Fitting a nanobody to a Pseudomonas acyl-CoA-binding protein

The site on this Pseudomonas acyl-CoA-binding protein posed a problem of mixed chemistry. Leucines and tyrosines lay among lysines and acidic residues, so a binder had to cover nonpolar surface while compensating any polar groups it removed from water.

The target sequence was: MNELDQRFKRATEIANRDIGFKPEAAVLLRSYALYKQATIGDIEGERPEPDEVVDIAKYAAWEQLEGMSSDEAKQQYVNLVEKTLAE

The starting nanobody was: QVQLVESGGGSVQAGGSLRLSCAASGNISSINNIGWFRQAPGKEREGVAALNIESGSTYYADSVKGRFTVSLDNAKNTVYLQMNSLKPEDTALYYCAASRDENAFFAFFEAFANYWGQGTQVTVSA

Modelled complex:
């Protein structure tokens, strides 16, 4: 496992340990999208129904990252998590 | 669709124990995370305990570590919260919630969970 992969895994584990930490929703959606882009790649599946508000937000955030490589998504994810935790 | 039904709430004296149950039904194969949140009157809702179904990893708020245990019975599709050494500050409405997604931050689970139960009241007398 290379250094980026190790940092990516550690960033996820560190952030999940603090149940009480509540970043802004925009940060939560971007971290979700970067995680999906890093682990799955370009968005898959059907667009959510109009009344599925939380799924619409997730879909939109992930869709914006279409074309981003796994390595770039991992690096941006690590940067976002580390920046958010330092604030 | 997934339905979550909590049960097991009630009144108990400080130092006592309760076990909450969250029975899941419907499209439960889509669930990645399931957990417990609570809200006391006049306070913000807070995460209590959660379980990642695939890994079996468990997570706890600092205020409940060592006292509460979350567990899963796969055969019954039921998640439990065993609450020991209860304190008056544990008094709250307890909710079960489930998410189809993983995230770096636990707050994502609370903000973007797909399914919520109706809640079960826990009251701890001094």
């Amino acid at each position: 496992m290379n250094e980026l992969d190790q940092r990516f895994k550690r960033a996820t584990e560190i952030a999940n340990r603090d149940i009480g930490f509540k970043p802004e929703a925009a940060v939560l959606l971007r971290s979700y999208a970067l995680y999906k882009q890093a682990t799955i790649g370009d968005i898959e599946g059907e667009r959510p129904e109009p009344d599925e508000v939380v799924d619409i937000a997730k879909y939109a955030a992930w869709e914006q990252l279409e074309g981003m490589s796994s390595d770039e998504a991992k690096q941006q994810y690590v940067n976002l998590v580390e920046k958010t935790l330092a604030e | 669709q997934v339905q979550l039904v909590e049960s097991g709430g009630g009144s108990v004296q400080a130092g006592g124990s309760l076990r909450l149950s969250c029975a899941a039904s419907g499209n439960i194969s889509s669930i990645n995370n399931i957990g417990w949140f609570r809200q006391a009157p006049g306070k913000e809702r807070e995460g209590v305990a959660a379980l990642n179904i695939e890994s079996g990893s468990t997570y706890y708020a600092d205020s409940v570590k060592g006292r509460f245990t979350v567990s899963l019975d796969n055969a019954k599709n039921t998640v439990y919260l065993q609450m020991n050494s209860l304190k008056p500050e544990d008094t709250a409405l307890y909710y079960c919630a489930a998410s189809r997604d993983e995230n770096a931050f636990f707050a994502f689970f609370e903000a973007f969970a797909n399914y919520w139960g109706q809640g079960t009241q826990v009251t701890v007398s001094a």

All structures and binding outcomes here were computed, not measured. Numbering runs sequentially along each chain rather than by an antibody scheme. Every mutation was in the binder, at positions 50 and 59 in CDR2 or otherwise in CDR3, and each mutant was compared with its parent, the best design so far.

Ala104Asn/Phe106Val/Phe108Asp replaced an alanine grazing target Thr12 and Asn16, a ring on target Ile19, and a ring on target Leu28, Tyr32 and Lys58. The mutant was expected to bind less avidly than the parent. It had no reliable pose, perhaps because two aromatic contacts were removed together.

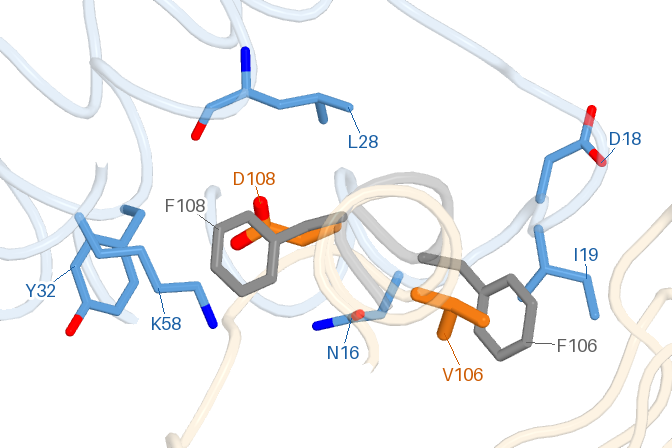
Phe108Asp and Phe106Val are shown with old side chains gray, new ones orange, and target residues, including Ile19, Leu28 and Tyr32, blue. Only one of the repeated predictions is pictured each time, with dashes for its possible hydrogen bonds; the text goes by what most predictions agree on, which may be fewer bonds.

Asp101Leu removed a carboxylate lying against target Tyr32. This binder was predicted to bind more weakly. Leucine kept that contact, suggesting that packing alone could not replace the acid's polar character.

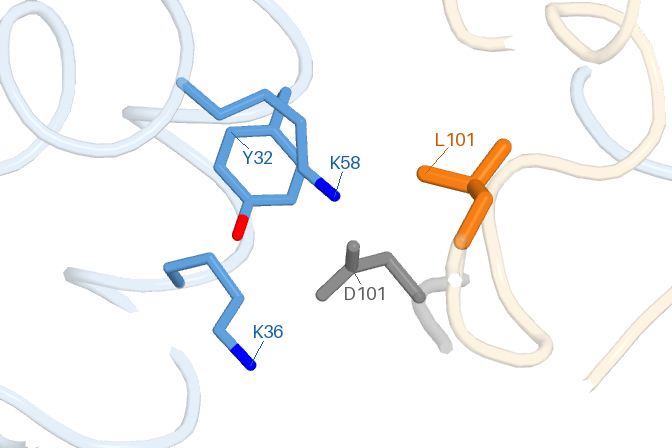
Asp101Leu is shown with target Tyr32, Lys36 and Lys58.

Tyr59Ile/Glu102Phe changed a tyrosine resting on target Asn16 and Ile19 and a glutamate with no regular partner. Predicted binding went down. The binder could not be placed with confidence, leaving the cause open.

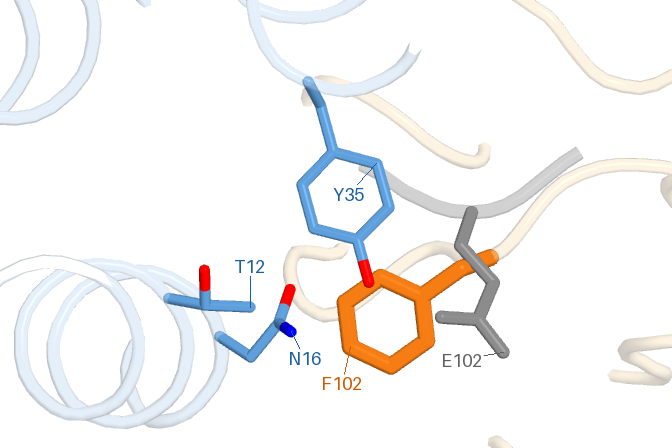
Glu102Phe is overlaid on the parent's pose near target Thr12, Asn16 and Tyr35.

Tyr59Gln/Asp101Asn/Phe112Tyr altered the same tyrosine, the acid on target Tyr32, and a ring contacting target Leu28, Leu29, Val54 and Lys58. The combination was strongly unfavorable for modelled binding. No dependable pose emerged, though a new hydroxyl among nonpolar side chains may have contributed.

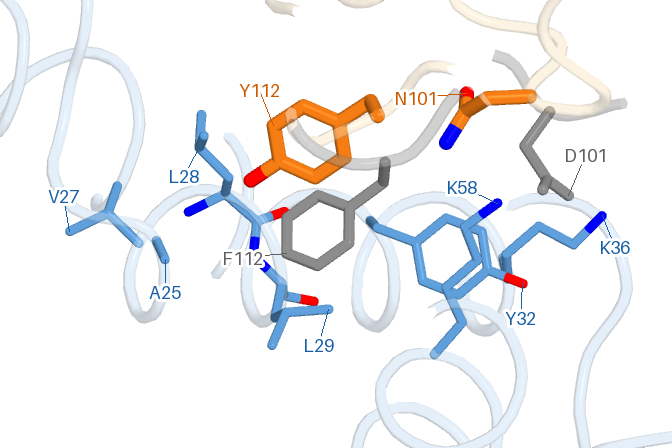
Phe112Tyr and Asp101Asn are overlaid on the parent's pose near target Leu28, Leu29 and Tyr32.

Phe105Val/Phe108Asn removed one ring from target Ala15 and another from target Leu28, Tyr32 and Lys58. The mutant was expected to bind less avidly. Its placement was uncertain, but a small amide was plausibly a poor substitute for the broad face of Phe108.

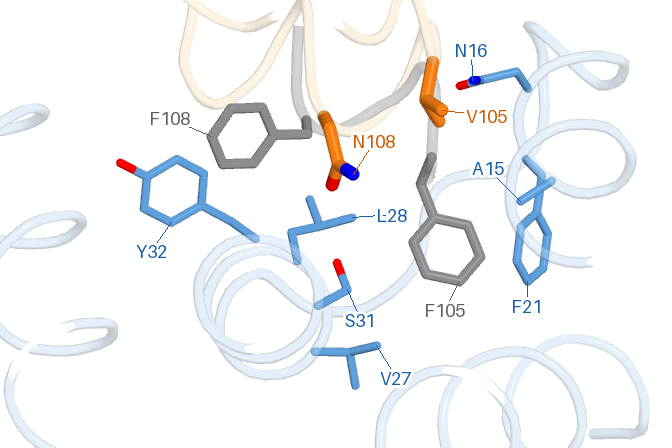
Phe105Val and Phe108Asn are overlaid on the parent's pose near target Ala15, Leu28 and Tyr32.

Tyr59Arg/Phe106Arg/Phe112Leu replaced both rings on target Ile19 and the ring reaching target Leu29 and Val54. Weaker binding was predicted, without a settled pose. Two positive charges may have suited the isoleucine's surface poorly.

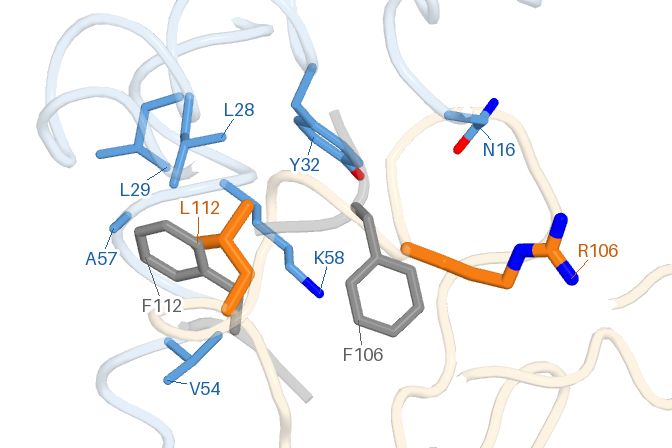
Phe112Leu and Phe106Arg appear with target Asn16, Leu29 and Val54.

Ala104Phe/Phe105Glu enlarged the alanine near target Thr12 and Asn16 and exchanged the ring on target Ala15 for an acid. Computed binding fell. Without a trustworthy pose, crowding and charge burial remained guesses.

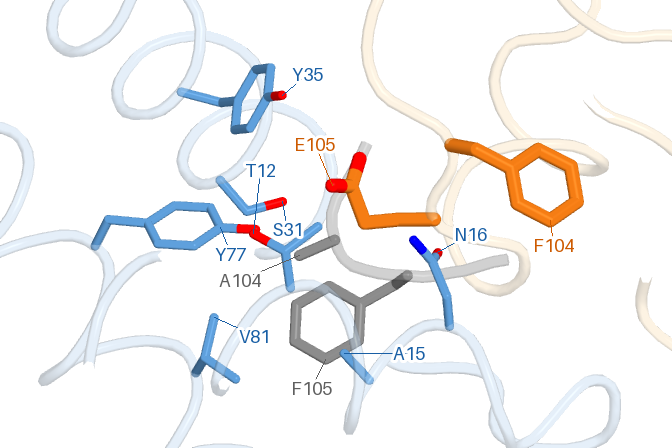
Phe105Glu and Ala104Phe are overlaid on the parent's pose near target Thr12, Ala15 and Asn16.

Phe108Tyr/Asn114Tyr added a hydroxyl to the ring on target Leu28, Tyr32 and Lys58 and replaced an amide hydrogen-bonded to target Asp55. The pair was unfavorable for predicted binding. No clear pose showed which mutation mattered.

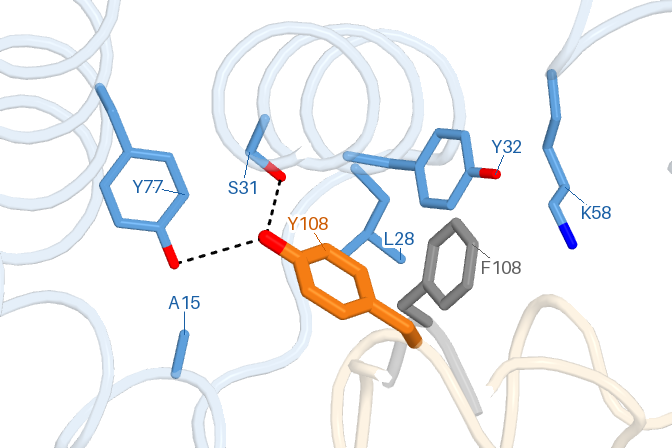
Phe108Tyr appears with target Leu28, Tyr32 and Lys58.

Ala111Thr enlarged a residue that only brushed target Leu28. The mutant was expected to bind less avidly. Threonine packed against that leucine, so the contacts did not explain the loss.

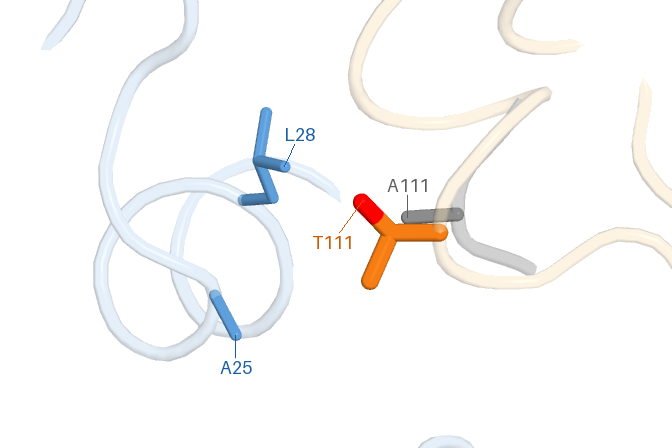
Ala111Thr is shown with target Ala25 and Leu28.

Glu102Asp/Phe105Val/Ala111Tyr changed the unpartnered glutamate, the ring on target Ala15 and the alanine beside target Leu28. This binder was predicted to bind more strongly and became the parent. Tyr111 spread across target Ala25, Leu28, Leu29 and Val54, Asp102 and Val105 made only light contacts, and binder Asp101 gained a hydrogen bond to target Tyr32. Covering the nonpolar patch probably helped, although no mutation was tested alone.

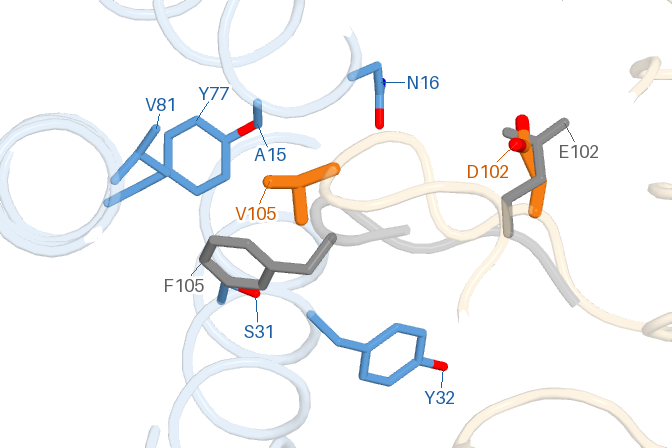
Phe105Val and Glu102Asp appear near target Ala15, Asn16 and Tyr77, with the earlier binder overlaid on the new pose.

Ala104Val changed a residue that now lay against target Tyr35 and made a backbone hydrogen bond to target Asn16. Predicted binding dropped. That bond survived, but the Tyr35 contact disappeared, as did polar links from binder Arg100 and Asp101 to target Asp55, Tyr32 and Lys58. The branched side chain may have displaced this parent's loop.

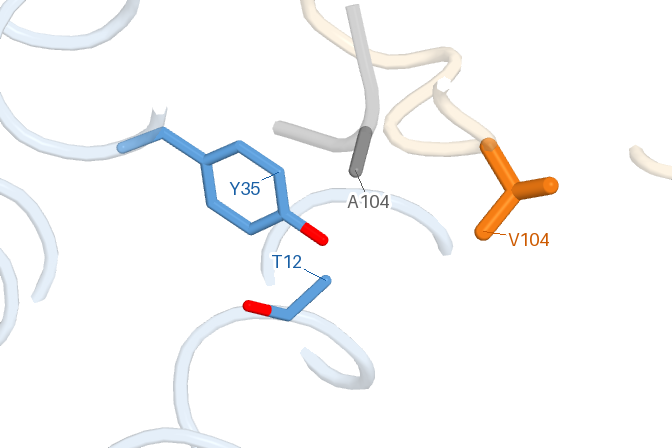
Ala104Val is shown with target Thr12 and Tyr35.

Ala50Tyr/Asp101Tyr replaced an alanine skimming target Ile19 and the acid that now bonded to target Tyr32 and formed salt bridges with target Lys36 and Lys58. The pair was strongly unfavorable for computed binding and gave no reliable pose. Losing the charge between two lysines was a plausible cause, as was the added bulk.

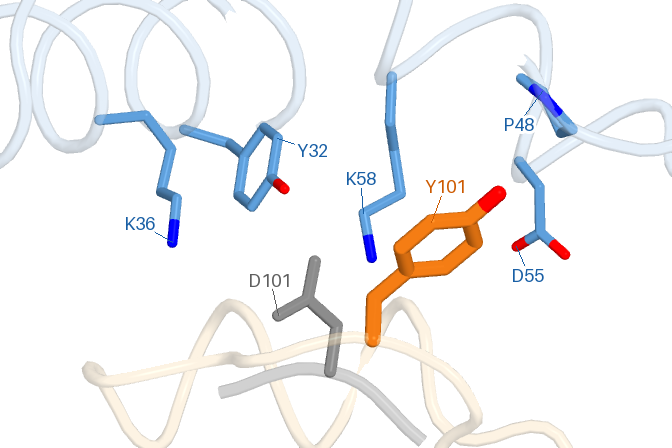
Asp101Tyr appears with target Tyr32, Lys36 and Lys58.

Asp102Lys reversed a charge in light contact with target Lys36. The mutant was expected to bind far less avidly. Lys102 made a backbone hydrogen bond to that lysine, but binder Asp101 lost its salt bridge there and Ala104 lost its bond to target Asn16. Repulsion was a likely reason, since charges interact even without close packing.

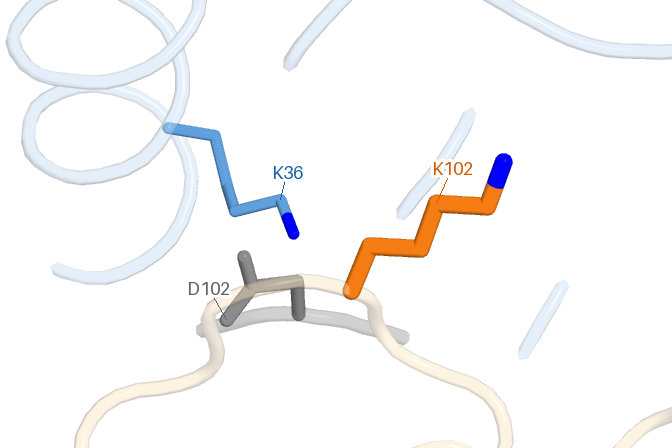
Asp102Lys appears beside target Lys36, with the earlier binder overlaid on the new pose.

Arg100Met/Phe106Met/Phe109Leu replaced an arginine paired with target Glu52 and Asp55, a ring among target Ala15, Phe21, Pro23, Leu28 and Ser31, and a ring on target Lys22 and Leu28. Weaker binding was predicted. Met100 and Leu109 found no steady partners and Met106 touched only target Asn16, suggesting that aliphatic chains replaced neither the charge nor the rings.

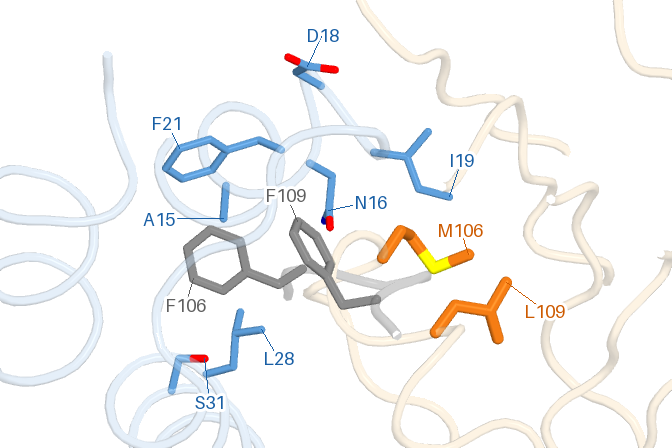
Phe106Met and Phe109Leu are shown with target Asn16, Phe21 and Leu28.

Asn103Tyr/Ala104Val changed an amide hydrogen-bonded to target Lys58 and the alanine contacting target Asn16 and Tyr35. Predicted binding rose, and this mutant became the parent. Tyr103 nestled among target Tyr32, Tyr35 and Tyr77 and hydrogen-bonded to target Ser31 and Tyr77, while Val104 made only glancing contacts. Because Ala104Val alone had fared worse, the gain probably came from the tyrosine, whose ring and hydroxyl matched an aromatic yet polar pocket.

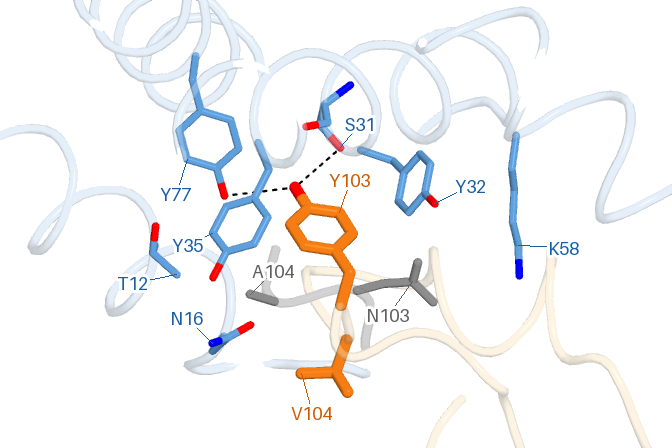
Asn103Tyr and Ala104Val appear with target Ser31, Tyr32, Tyr35 and Tyr77.

Tyr59Trp/Ser99Tyr/Tyr103Met altered the ring on target Asn16, a serine grazing target Lys58, and the pocket tyrosine. The set was unfavorable for modelled binding. Trp59 touched target Asn16 and Ile19, Tyr99 had no consistent partner, and Met103 kept only target Tyr32. Methionine's inability to reproduce the hydroxyl's bonds probably contributed.

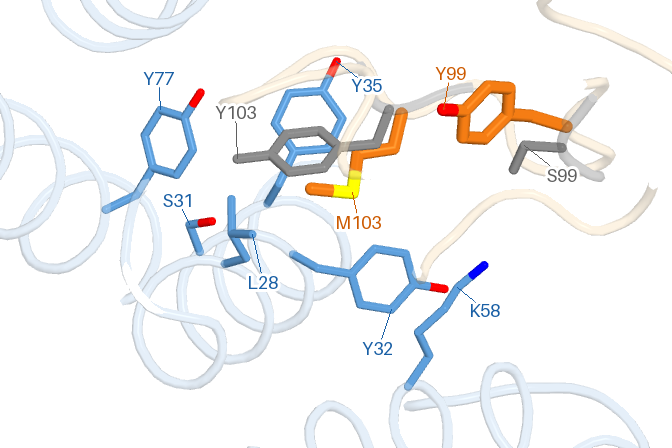
Tyr103Met and Ser99Tyr are shown with target Ser31, Tyr32, Lys58 and Tyr77.

Arg100Asp/Ala107Gly/Phe108Asn changed the arginine paired with target Asp55, an alanine bonded backbone to backbone with target Phe21, and the ring on target Leu28, Tyr32 and Lys58. The mutant was expected to bind less avidly. The salt bridge and backbone bond vanished, and Asn108 scarcely reached target Leu28. Charge reversal, flexibility and lost packing could each have mattered.

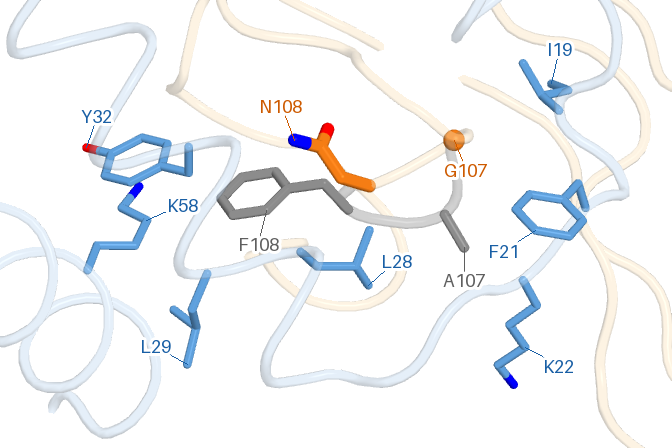
Phe108Asn and Ala107Gly appear with target Phe21, Leu28 and Tyr32.

Val105Asp/Phe108Leu/Tyr111Phe replaced the valine on target Ala15, the same ring at 108, and the tyrosine on target Lys22, Ala25 and Leu28. Much weaker binding was predicted. The pose shifted, and binder framework residues Tyr60 and Asp62 lost hydrogen bonds to target Ile19 and Asp18. Asp105 stayed against target Ala15, where burying a charge may have been costly.

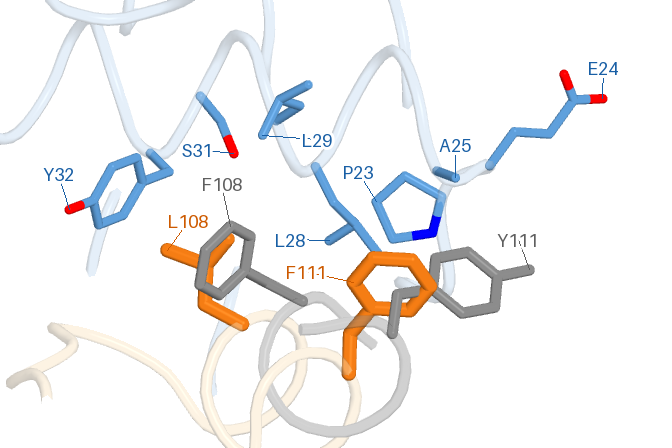
Tyr111Phe and Phe108Leu are shown with target Ala25, Leu28 and Tyr32.

Val105Ala trimmed the side chain resting on target Ala15. Predicted binding went up, and the mutation was kept. Alanine lightly touched target Ala15, Asn16, Leu28, Ser31 and Tyr77, suggesting that a smaller residue let the loop settle into a confined space.

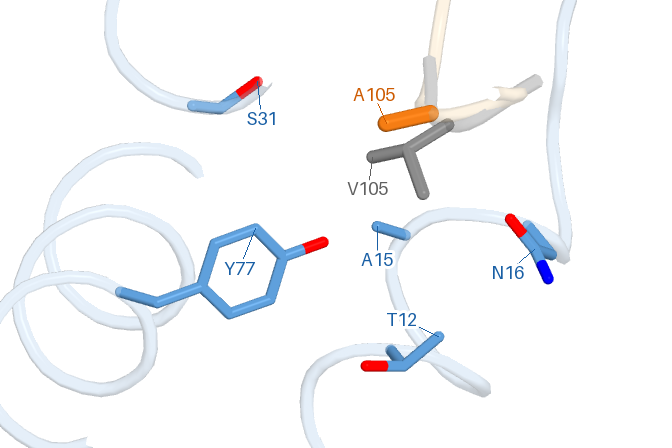
Val105Ala appears with target Ala15, Asn16, Ser31 and Tyr77.

That mutant was the best overall. It carried Glu102Asp/Asn103Tyr/Ala104Val/Phe105Ala/Ala111Tyr, had a confidently modelled interface, and was predicted to bind far better than the starting nanobody.

Its sequence was: QVQLVESGGGSVQAGGSLRLSCAASGNISSINNIGWFRQAPGKEREGVAALNIESGSTYYADSVKGRFTVSLDNAKNTVYLQMNSLKPEDTALYYCAASRDDYVAFAFFEYFANYWGQGTQVTVSA

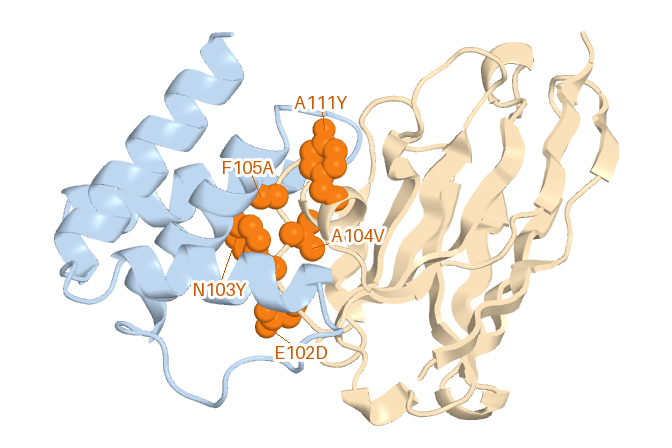
The final complex shows the target in pale blue and the binder in pale orange, with side chains that differ from the start as orange spheres.

The predictions favored an aromatic CDR3 bordered by complementary charges. Binder Tyr103 supplied a ring and hydroxyl to the pocket at target Ser31 and Tyr77, while Phe106, Phe108, Tyr111 and Phe112 covered the nonpolar surface around target Phe21, Leu28, Leu29 and Val54. Around them, binder Arg100 paired with target Glu52 and Asp55, binder Glu44 and Glu110 with target Lys22, binder Asp101 with target Tyr32, and binder Asn114 with target Asp55. Backbone bonds from binder Tyr60 and Ala107 held the target loop at Ile19 and Phe21.

Single mutations supported aspartate over leucine at binder position 101, alanine over valine at 105, and avoiding lysine at 102 and threonine at 111. Val104 was carried along without evidence of a benefit of its own. Less directly, because those mutations came in groups, the predictions argued against an acid at 105, removing the charge at 100, or replacing the phenylalanines at 106, 108 and 112.